# Mutating a nanobody against the helical face of DivIVA

The site on DivIVA, a cell division protein from Aeromicrobium, mixes two kinds of chemistry. Exposed leucines lie among acidic side chains on its helices, with an arginine and aromatic loop residues nearby. A binder must cover the nonpolar surface without stripping water from charges that it cannot pair. All structures and outcomes described here are computed predictions, untested in the laboratory.

Target sequence: MTTVPTPLFSMVRWREGYKAEEVDVFLAEVQRALAGRLPDHALAERIRSAVFTPVRLRPGYDMQQVDDHLDELHLLASQGHPRT

Starting nanobody sequence: DVQLVESGGGLVQAGGSLRLSCAASGFTGGFTILYWGRQAPGKGREWVSGILLSNGLTAYASSVKGRFTISRDNAKNTLYLQMNNLKPEDTALYYCARVRISEHRGDNIYWGQGTQVTVSS

Co-folded model of the target and the binder:
Amino acid sequence: MTTVPTPLFSMVRWREGYKAEEVDVFLAEVQRALAGRLPDHALAERIRSAVFTPVRLRPGYDMQQVDDHLDELHLLASQGHPRT
Amino acid sequence: DVQLVESGGGLVQAGGSLRLSCAASGFTGGFTILYWGRQAPGKGREWVSGILLSNGLTAYASSVKGRFTISRDNAKNTLYLQMNNLKPEDTALYYCARVRISEHRGDNIYWGQGTQVTVSS
Repeated sequence: MTTVPTPLFSMVRWREGYKAEEVDVFLAEVQRALAGRLPDHALAERIRSAVFTPVRLRPGYDMQQVDDHLDELHLLASQGHPRT
Repeated sequence: DVQLVESGGGLVQAGGSLRLSCAASGFTGGFTILYWGRQAPGKGREWVSGILLSNGLTAYASSVKGRFTISRDNAKNTLYLQMNNLKPEDTALYYCARVRISEHRGDNIYWGQGTQVTVSS
């Protein structure tokens, strides 16, 4: 398991958010890949270049919160995940 | 566009220290991740260290952890790499990079020209 748990993202209604289902599926894939704990530059690139469908007429995840978390996972993938 | 200029490289004896700088000019908004990489003669590029702009989280390749420190100066738009206890295997062209987030998260990585670090035994 990684030491960087997925946060509870806020749902937004008054502005665009990310389609929650897409974020959830992608983060599940990333968490499984990070279990290897070695540097994975291909994973880091996948995280950096990930795109999600914006939603406007129903709740979606707060984009800034998702982006901040993905940036953290990008660095973790680049460094590897040594045990602390 | 943004231009990245590295400086601070040079020739140093093993065990010595250098501090690299990366100055950014031009339009610098929208970056989220800054990092250093290096390329030794005849080798591929190696990621060295990175820092998140949002919270200051740092990360290091295992080969440099404990010896190198990444930092930044927000006021001067400058990224630093403090390199201590240098070893001959640290000899490389060191370059900085910045990642800009687009509205789709797909993005460009912007690279500097590099600064040479040579560590003699």

Residues are numbered sequentially along each chain, without an antibody numbering scheme. In the starting design, binder residues I33 in CDR1, L52 and A59 in CDR2, and W47 and Y60 in the framework lie along the target helix from D71 to Q79. In CDR3, V99 and I109 rest against target R48, while R105 forms salt bridges with target D67 and D71. Each mutant is made from, and compared with, the best design so far, called the reference.

## E103A

Predicted binding is improved by E103A in CDR3. The glutamate has no stable contact, whereas the alanine nestles against target Y18, V51 and F52. Its backbone hydrogen bonds to target Y18 and D67 and to the backbone of F52. Removing a long, negative side chain probably lets the loop approach the acidic D67.

Binder I101 also gains contacts with target R48, L70 and H74, while binder R105 gives up its hydrogen bond to target I47, its packing against F52 and its salt bridge with D67. This mutant becomes the reference.

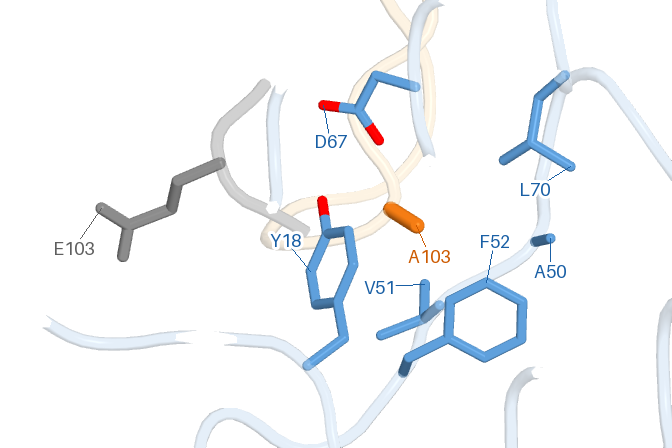
E103A near target Y18, V51, F52 and D67, with the old binder laid onto the new pose (old side chain gray, new orange, target residues blue). Each close-up shows one of several predicted models, with close polar atoms joined by dashes; a bond that most other predictions lack is treated as absent in the text.

## S102G and H104Y

The CDR3 double mutant S102G and H104Y ranks far lower. In the reference, S102 only grazes target Y18, A50 and D67, while H104 lies against target Y18 and P54 and hydrogen bonds to Y18 through its backbone. The mutant cannot be placed reliably on the target. Both mutations flank binder A103 and could disturb its fit, but this pair does not separate their effects.

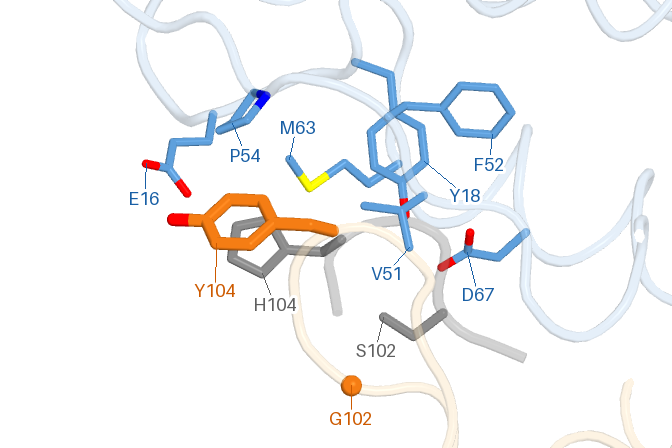
S102G and H104Y with target Y18, F52, P54 and D67.

## S102H

With S102H, predicted binding is greatly reduced. The serine's light contacts with target Y18, A50 and D67 give way to a complex with no dependable arrangement. A residue can matter while touching little: this part of CDR3 may lack room for a ring.

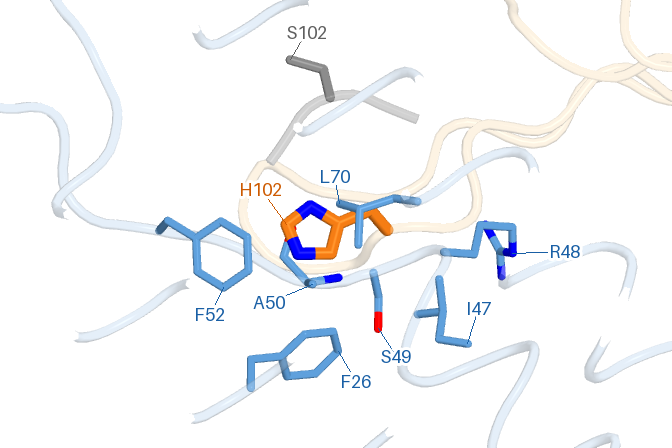
S102H laid onto the reference pose, near target I47, R48, A50 and F52.

## I101E

I101E, also in CDR3, ranks far below the reference. The isoleucine sits against target R48, L70 and H74, and the glutamate mutant has no well-defined bound position. Although a nearby arginine might seem to invite an acid, this spot appears to need nonpolar packing, and burying a carboxylate beside a leucine is costly.

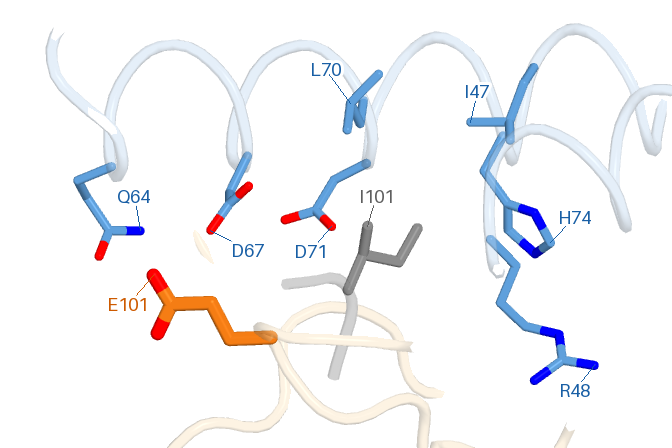
I101E laid onto the reference pose, among target R48, L70, D71 and H74.

## G106H

G106H in CDR3 reduces predicted binding. The glycine skims target A50 and V51, but the histidine finds no lasting partner, and binder A103 loses its contact with target V51. Glycine may permit a backbone shape that helps seat the rest of the loop.

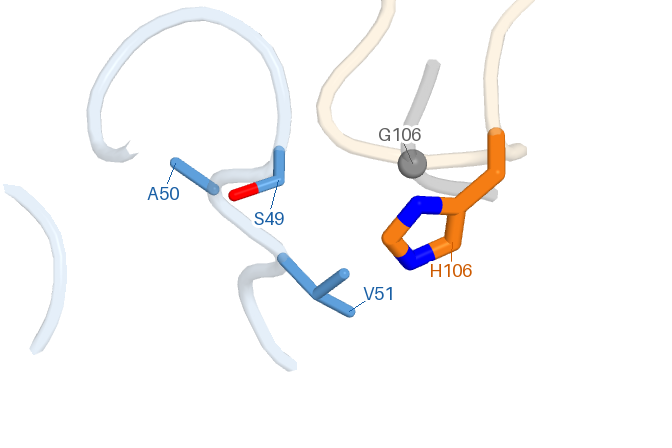
G106H beside target S49, A50 and V51.

## I33K

The CDR1 mutant I33K ranks far lower. The isoleucine leans on target D71 and H74; with lysine, no reliable complex emerges. A salt bridge to D71 looks possible on paper, but a compact hydrophobic side chain seems to suit this surface better than a long, charged one.

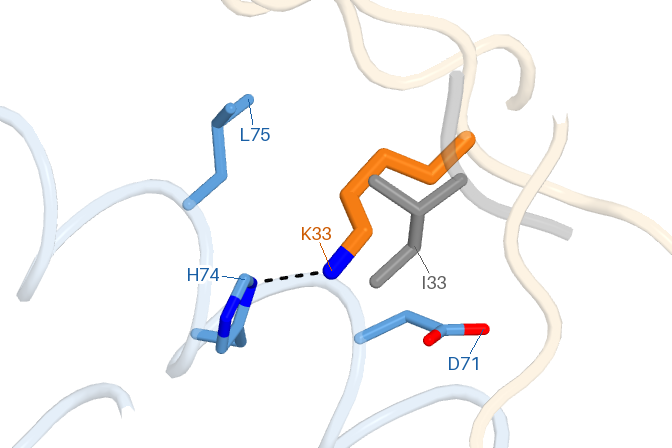
I33K with target D71, H74 and L75.

## V99D

Predicted binding is reduced by V99D, at the base of CDR3. Valine packs against target R48, whereas aspartate hardly reaches it and forms no salt bridge. The likely cost is lost packing, together with a charge that gains no partner.

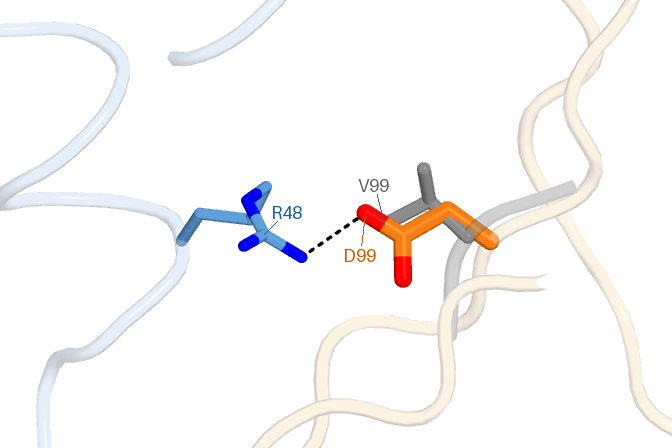
V99D beside target R48.

## I51M and A103F

Combining I51M in CDR2 with A103F in CDR3 greatly reduces predicted binding. Binder I51 has only marginal contact with target L75, while A103 fits closely against target Y18, V51 and F52. The mutant's placement is uncertain. Crowding by the phenylalanine is a plausible cause, though the methionine may contribute.

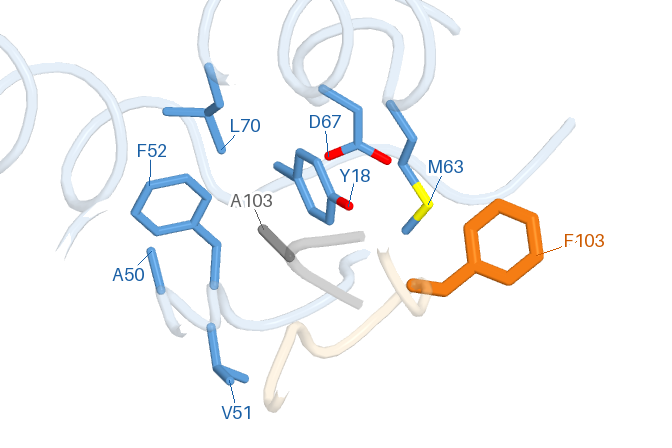
A103F laid onto the reference pose, near target Y18, V51, F52 and D67.

## G106N and D107I

Together, G106N and D107I in CDR3 rank far lower. Binder G106 passes close to target A50 and V51, and binder D107 forms a salt bridge with target R48 while lying near the like charge of target E45. The mutant yields no trustworthy pose. Losing the glycine's flexibility, the ion pair or both could be responsible.

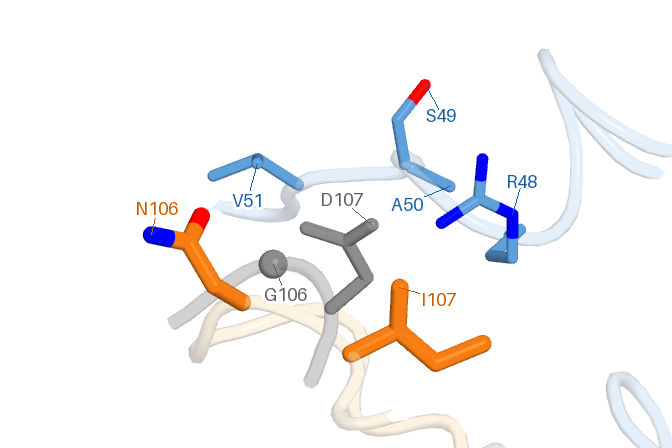
G106N and D107I with target R48, S49, A50 and V51.

## I51M and L52Y

Predicted binding is sharply reduced when CDR2 carries I51M and L52Y. Binder L52 covers target D71, E72 and L75, and its neighbour I51 just brushes L75. The mutant has no settled position on the target. Tyrosine may be too large to lie against the helix here, but neither mutation is tested alone.

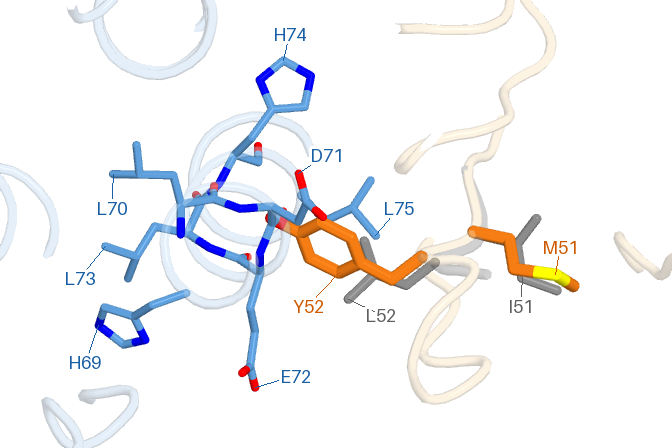
I51M and L52Y laid onto the reference pose, along target D71, E72 and L75.

## G50I

G50I in CDR2 ranks far below the reference. The glycine makes faint contact with target L75, and the isoleucine mutant cannot be docked with confidence. The space above this glycine is probably needed for the target leucine, so added hydrophobic bulk would obstruct it.

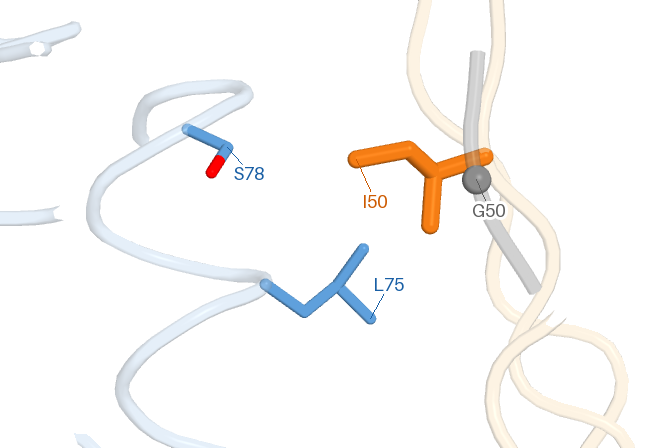
G50I near target L75 and S78.

## A103W

A103W greatly reduces predicted binding. The alanine's packing against target Y18, V51 and F52 and its backbone hydrogen bonds are replaced by no reliable interface. As a single mutation, this is more direct evidence that a large ring does not fit where the CDR3 backbone approaches the target.

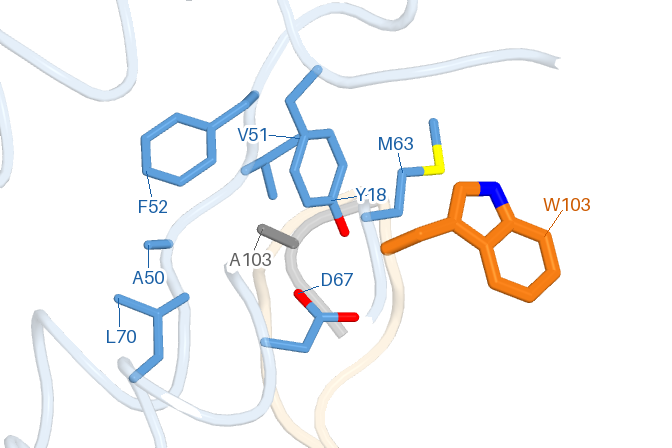
A103W laid onto the reference pose, among target Y18, V51, F52 and D67.

## S102G

On its own, S102G ranks lower. The glycine still grazes target Y18 and D67, but its neighbours lose backbone hydrogen bonds: binder A103 to target F52 and D67, and binder H104 to target Y18. Binder I109 gains contact with target R48. Serine therefore seems to hold the loop in shape for bonding. The setback is smaller than with S102G and H104Y together, suggesting that the tyrosine adds harm in that pair.

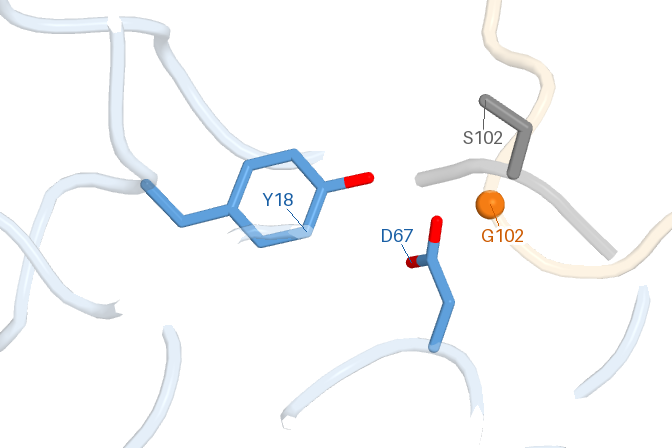
S102G with target Y18 and D67.

## A59Y and A103I

The mutant with A59Y in CDR2 and A103I in CDR3 ranks far lower. Binder A59 ordinarily meets target L75 and Q79, and A103 meets target Y18, V51 and F52. With both enlarged, no convincing complex is predicted. Either side chain could hold the binder away from the surface.

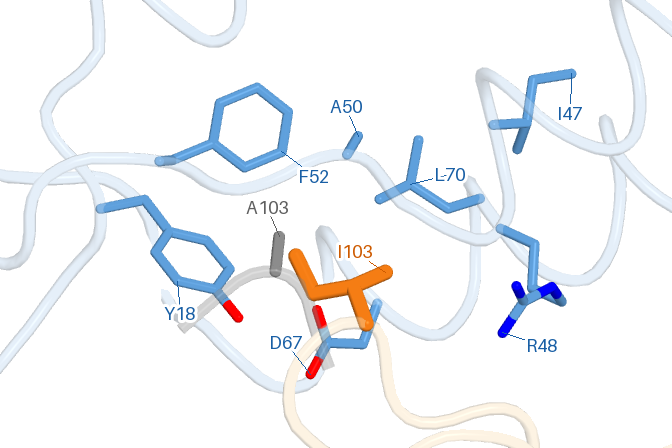
A103I near target Y18, F52, D67 and L70.

## A59L

A59L reduces predicted binding. The alanine fits against target L75 and Q79, while the leucine mutant has no dependable placement. Since both side chains are nonpolar, size is the more likely difficulty.

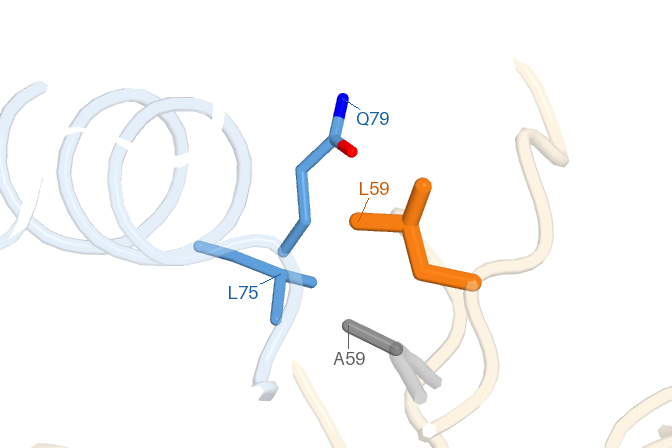
A59L beside target L75 and Q79.

## S102T and A103K

S102T with A103K ranks below the reference. The threonine keeps none of the serine's light contacts in a steady form, and the lysine only skims target Y18 and D67, where alanine makes backbone hydrogen bonds. Binder I101 also loses its packing against target R48, L70 and H74. This stretch of CDR3 appears to lift away, though the pair does not show which mutation moves it.

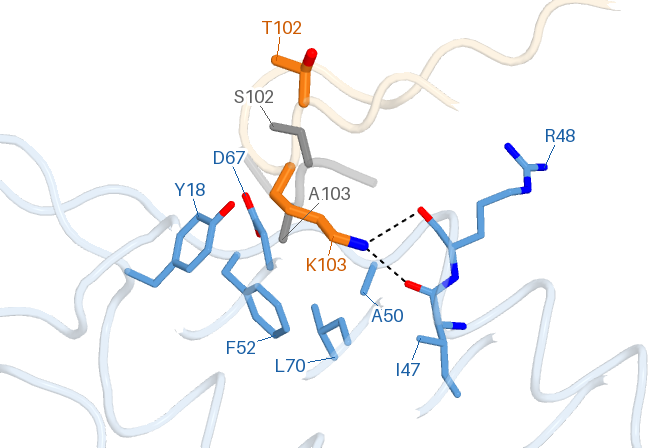
S102T and A103K with target Y18, R48, F52, D67 and L70.

## A103K

Predicted binding is reduced by A103K alone. The alanine's close fit to target Y18, V51 and F52 gives way to an uncertain pose. Lysine could in principle pair with target D67, yet alanine outranks lysine, glutamate and tryptophan alike. Small size seems to count for more here than the sign of the charge.

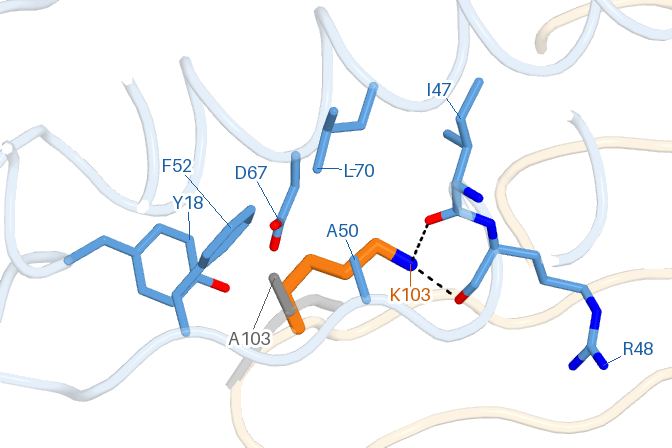
A103K near target Y18, F52, D67 and L70.

## T32N and D107W

T32N in CDR1 with D107W in CDR3 ranks higher. The asparagine keeps the threonine's hydrogen bond to target D71 and adds packing against it. The tryptophan gives up the aspartate's salt bridge but still lies against target R48, and it removes a negative charge near target E45. An indole offers a broad face to an arginine, which may compensate for the lost ion pair.

Elsewhere, binder S102 gains a hydrogen bond to target D67, and binder V99 loses contact with target R48. Neither mutation can be credited separately. Both join E103A in the new reference.

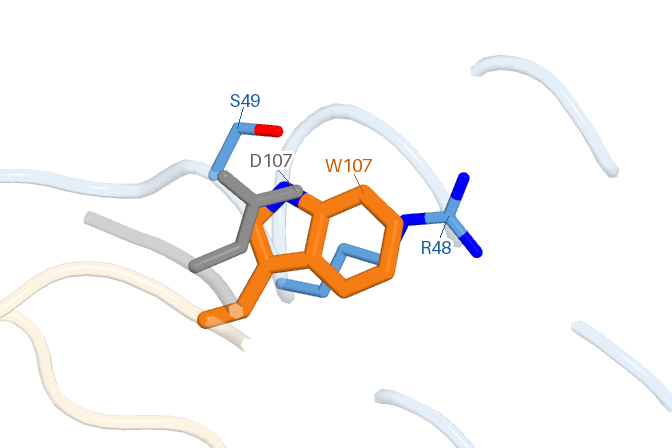
D107W beside target R48 and S49.

## V99A

With V99A, predicted binding is improved. Neither the valine in this reference nor the alanine has a stable target contact, so local contacts do not explain the result. The changes lie elsewhere: binder R100 gains packing against target D67 and a salt bridge with D68, and binder W47 reaches target L75. Binder S102 loses its hydrogen bond to target D67, and binder H104 loses a contact with target M63.

A small, neutral residue may let the base of CDR3 settle differently, without the charge that aspartate introduces in the earlier reference. V99A is carried forward.

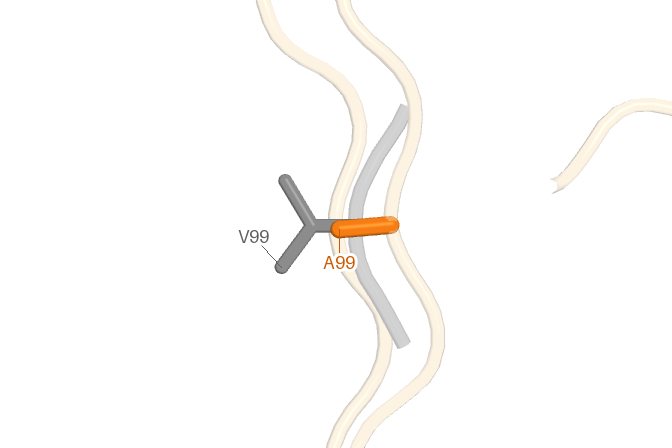
V99A, with no target residue close enough to be drawn.

## The design with T32N, V99A, E103A and D107W

The best design overall carries T32N, V99A, E103A and D107W. It ranks far higher than the starting nanobody, and its interface is predicted with confidence.

Final sequence: DVQLVESGGGLVQAGGSLRLSCAASGFTGGFNILYWGRQAPGKGREWVSGILLSNGLTAYASSVKGRFTISRDNAKNTLYLQMNNLKPEDTALYYCARARISAHRGWNIYWGQGTQVTVSS

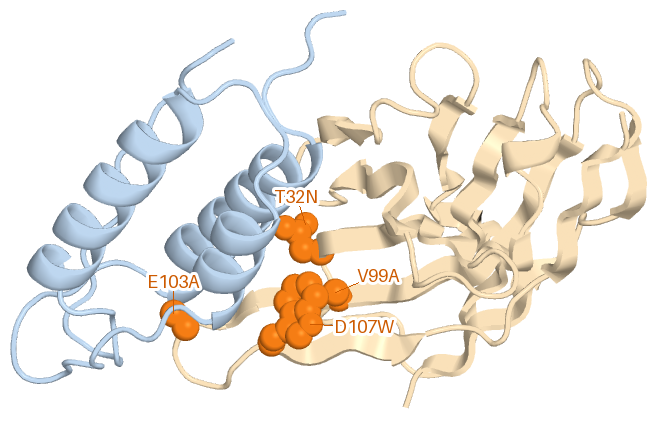
The whole final complex, with the target pale blue, the binder pale orange and side chains that differ from the start as orange spheres.

## What this target wants from a binder

The predictions favor a CDR3 whose backbone can reach target Y18, F52 and D67. That approach works best with alanine at binder position 103, supported by S102, H104 and G106. Nearby, they favor a branched hydrophobic residue at binder position 101, where isoleucine ends up against target I47, R48, L70, D71 and H74. Binder W107 covers target R48 and H74, although its benefit is seen only together with T32N. In that background, a small neutral residue is preferred at binder position 99.

Along the target helix from D71 to Q79, the modelled interface rests on nonpolar binder residues I33, W47, L52 and L57, with G50 and A59 kept small beside target L75. Polar binder groups meet the target's acids: R100 pairs with D68 and D71, N32 hydrogen bonds to D71, and N55 to E72. The backbone of binder Y60 bonds to target Q79.

The predictions argue against added bulk at binder positions 50, 59, 102, 103 and 106, and against glycine at 102. They also disfavor replacing a hydrophobic contact with a charge merely because an opposite charge lies nearby, since I33K, V99D and I101E all rank lower. Close fit and access for backbone hydrogen bonds are the better guides to predicted binding at this site.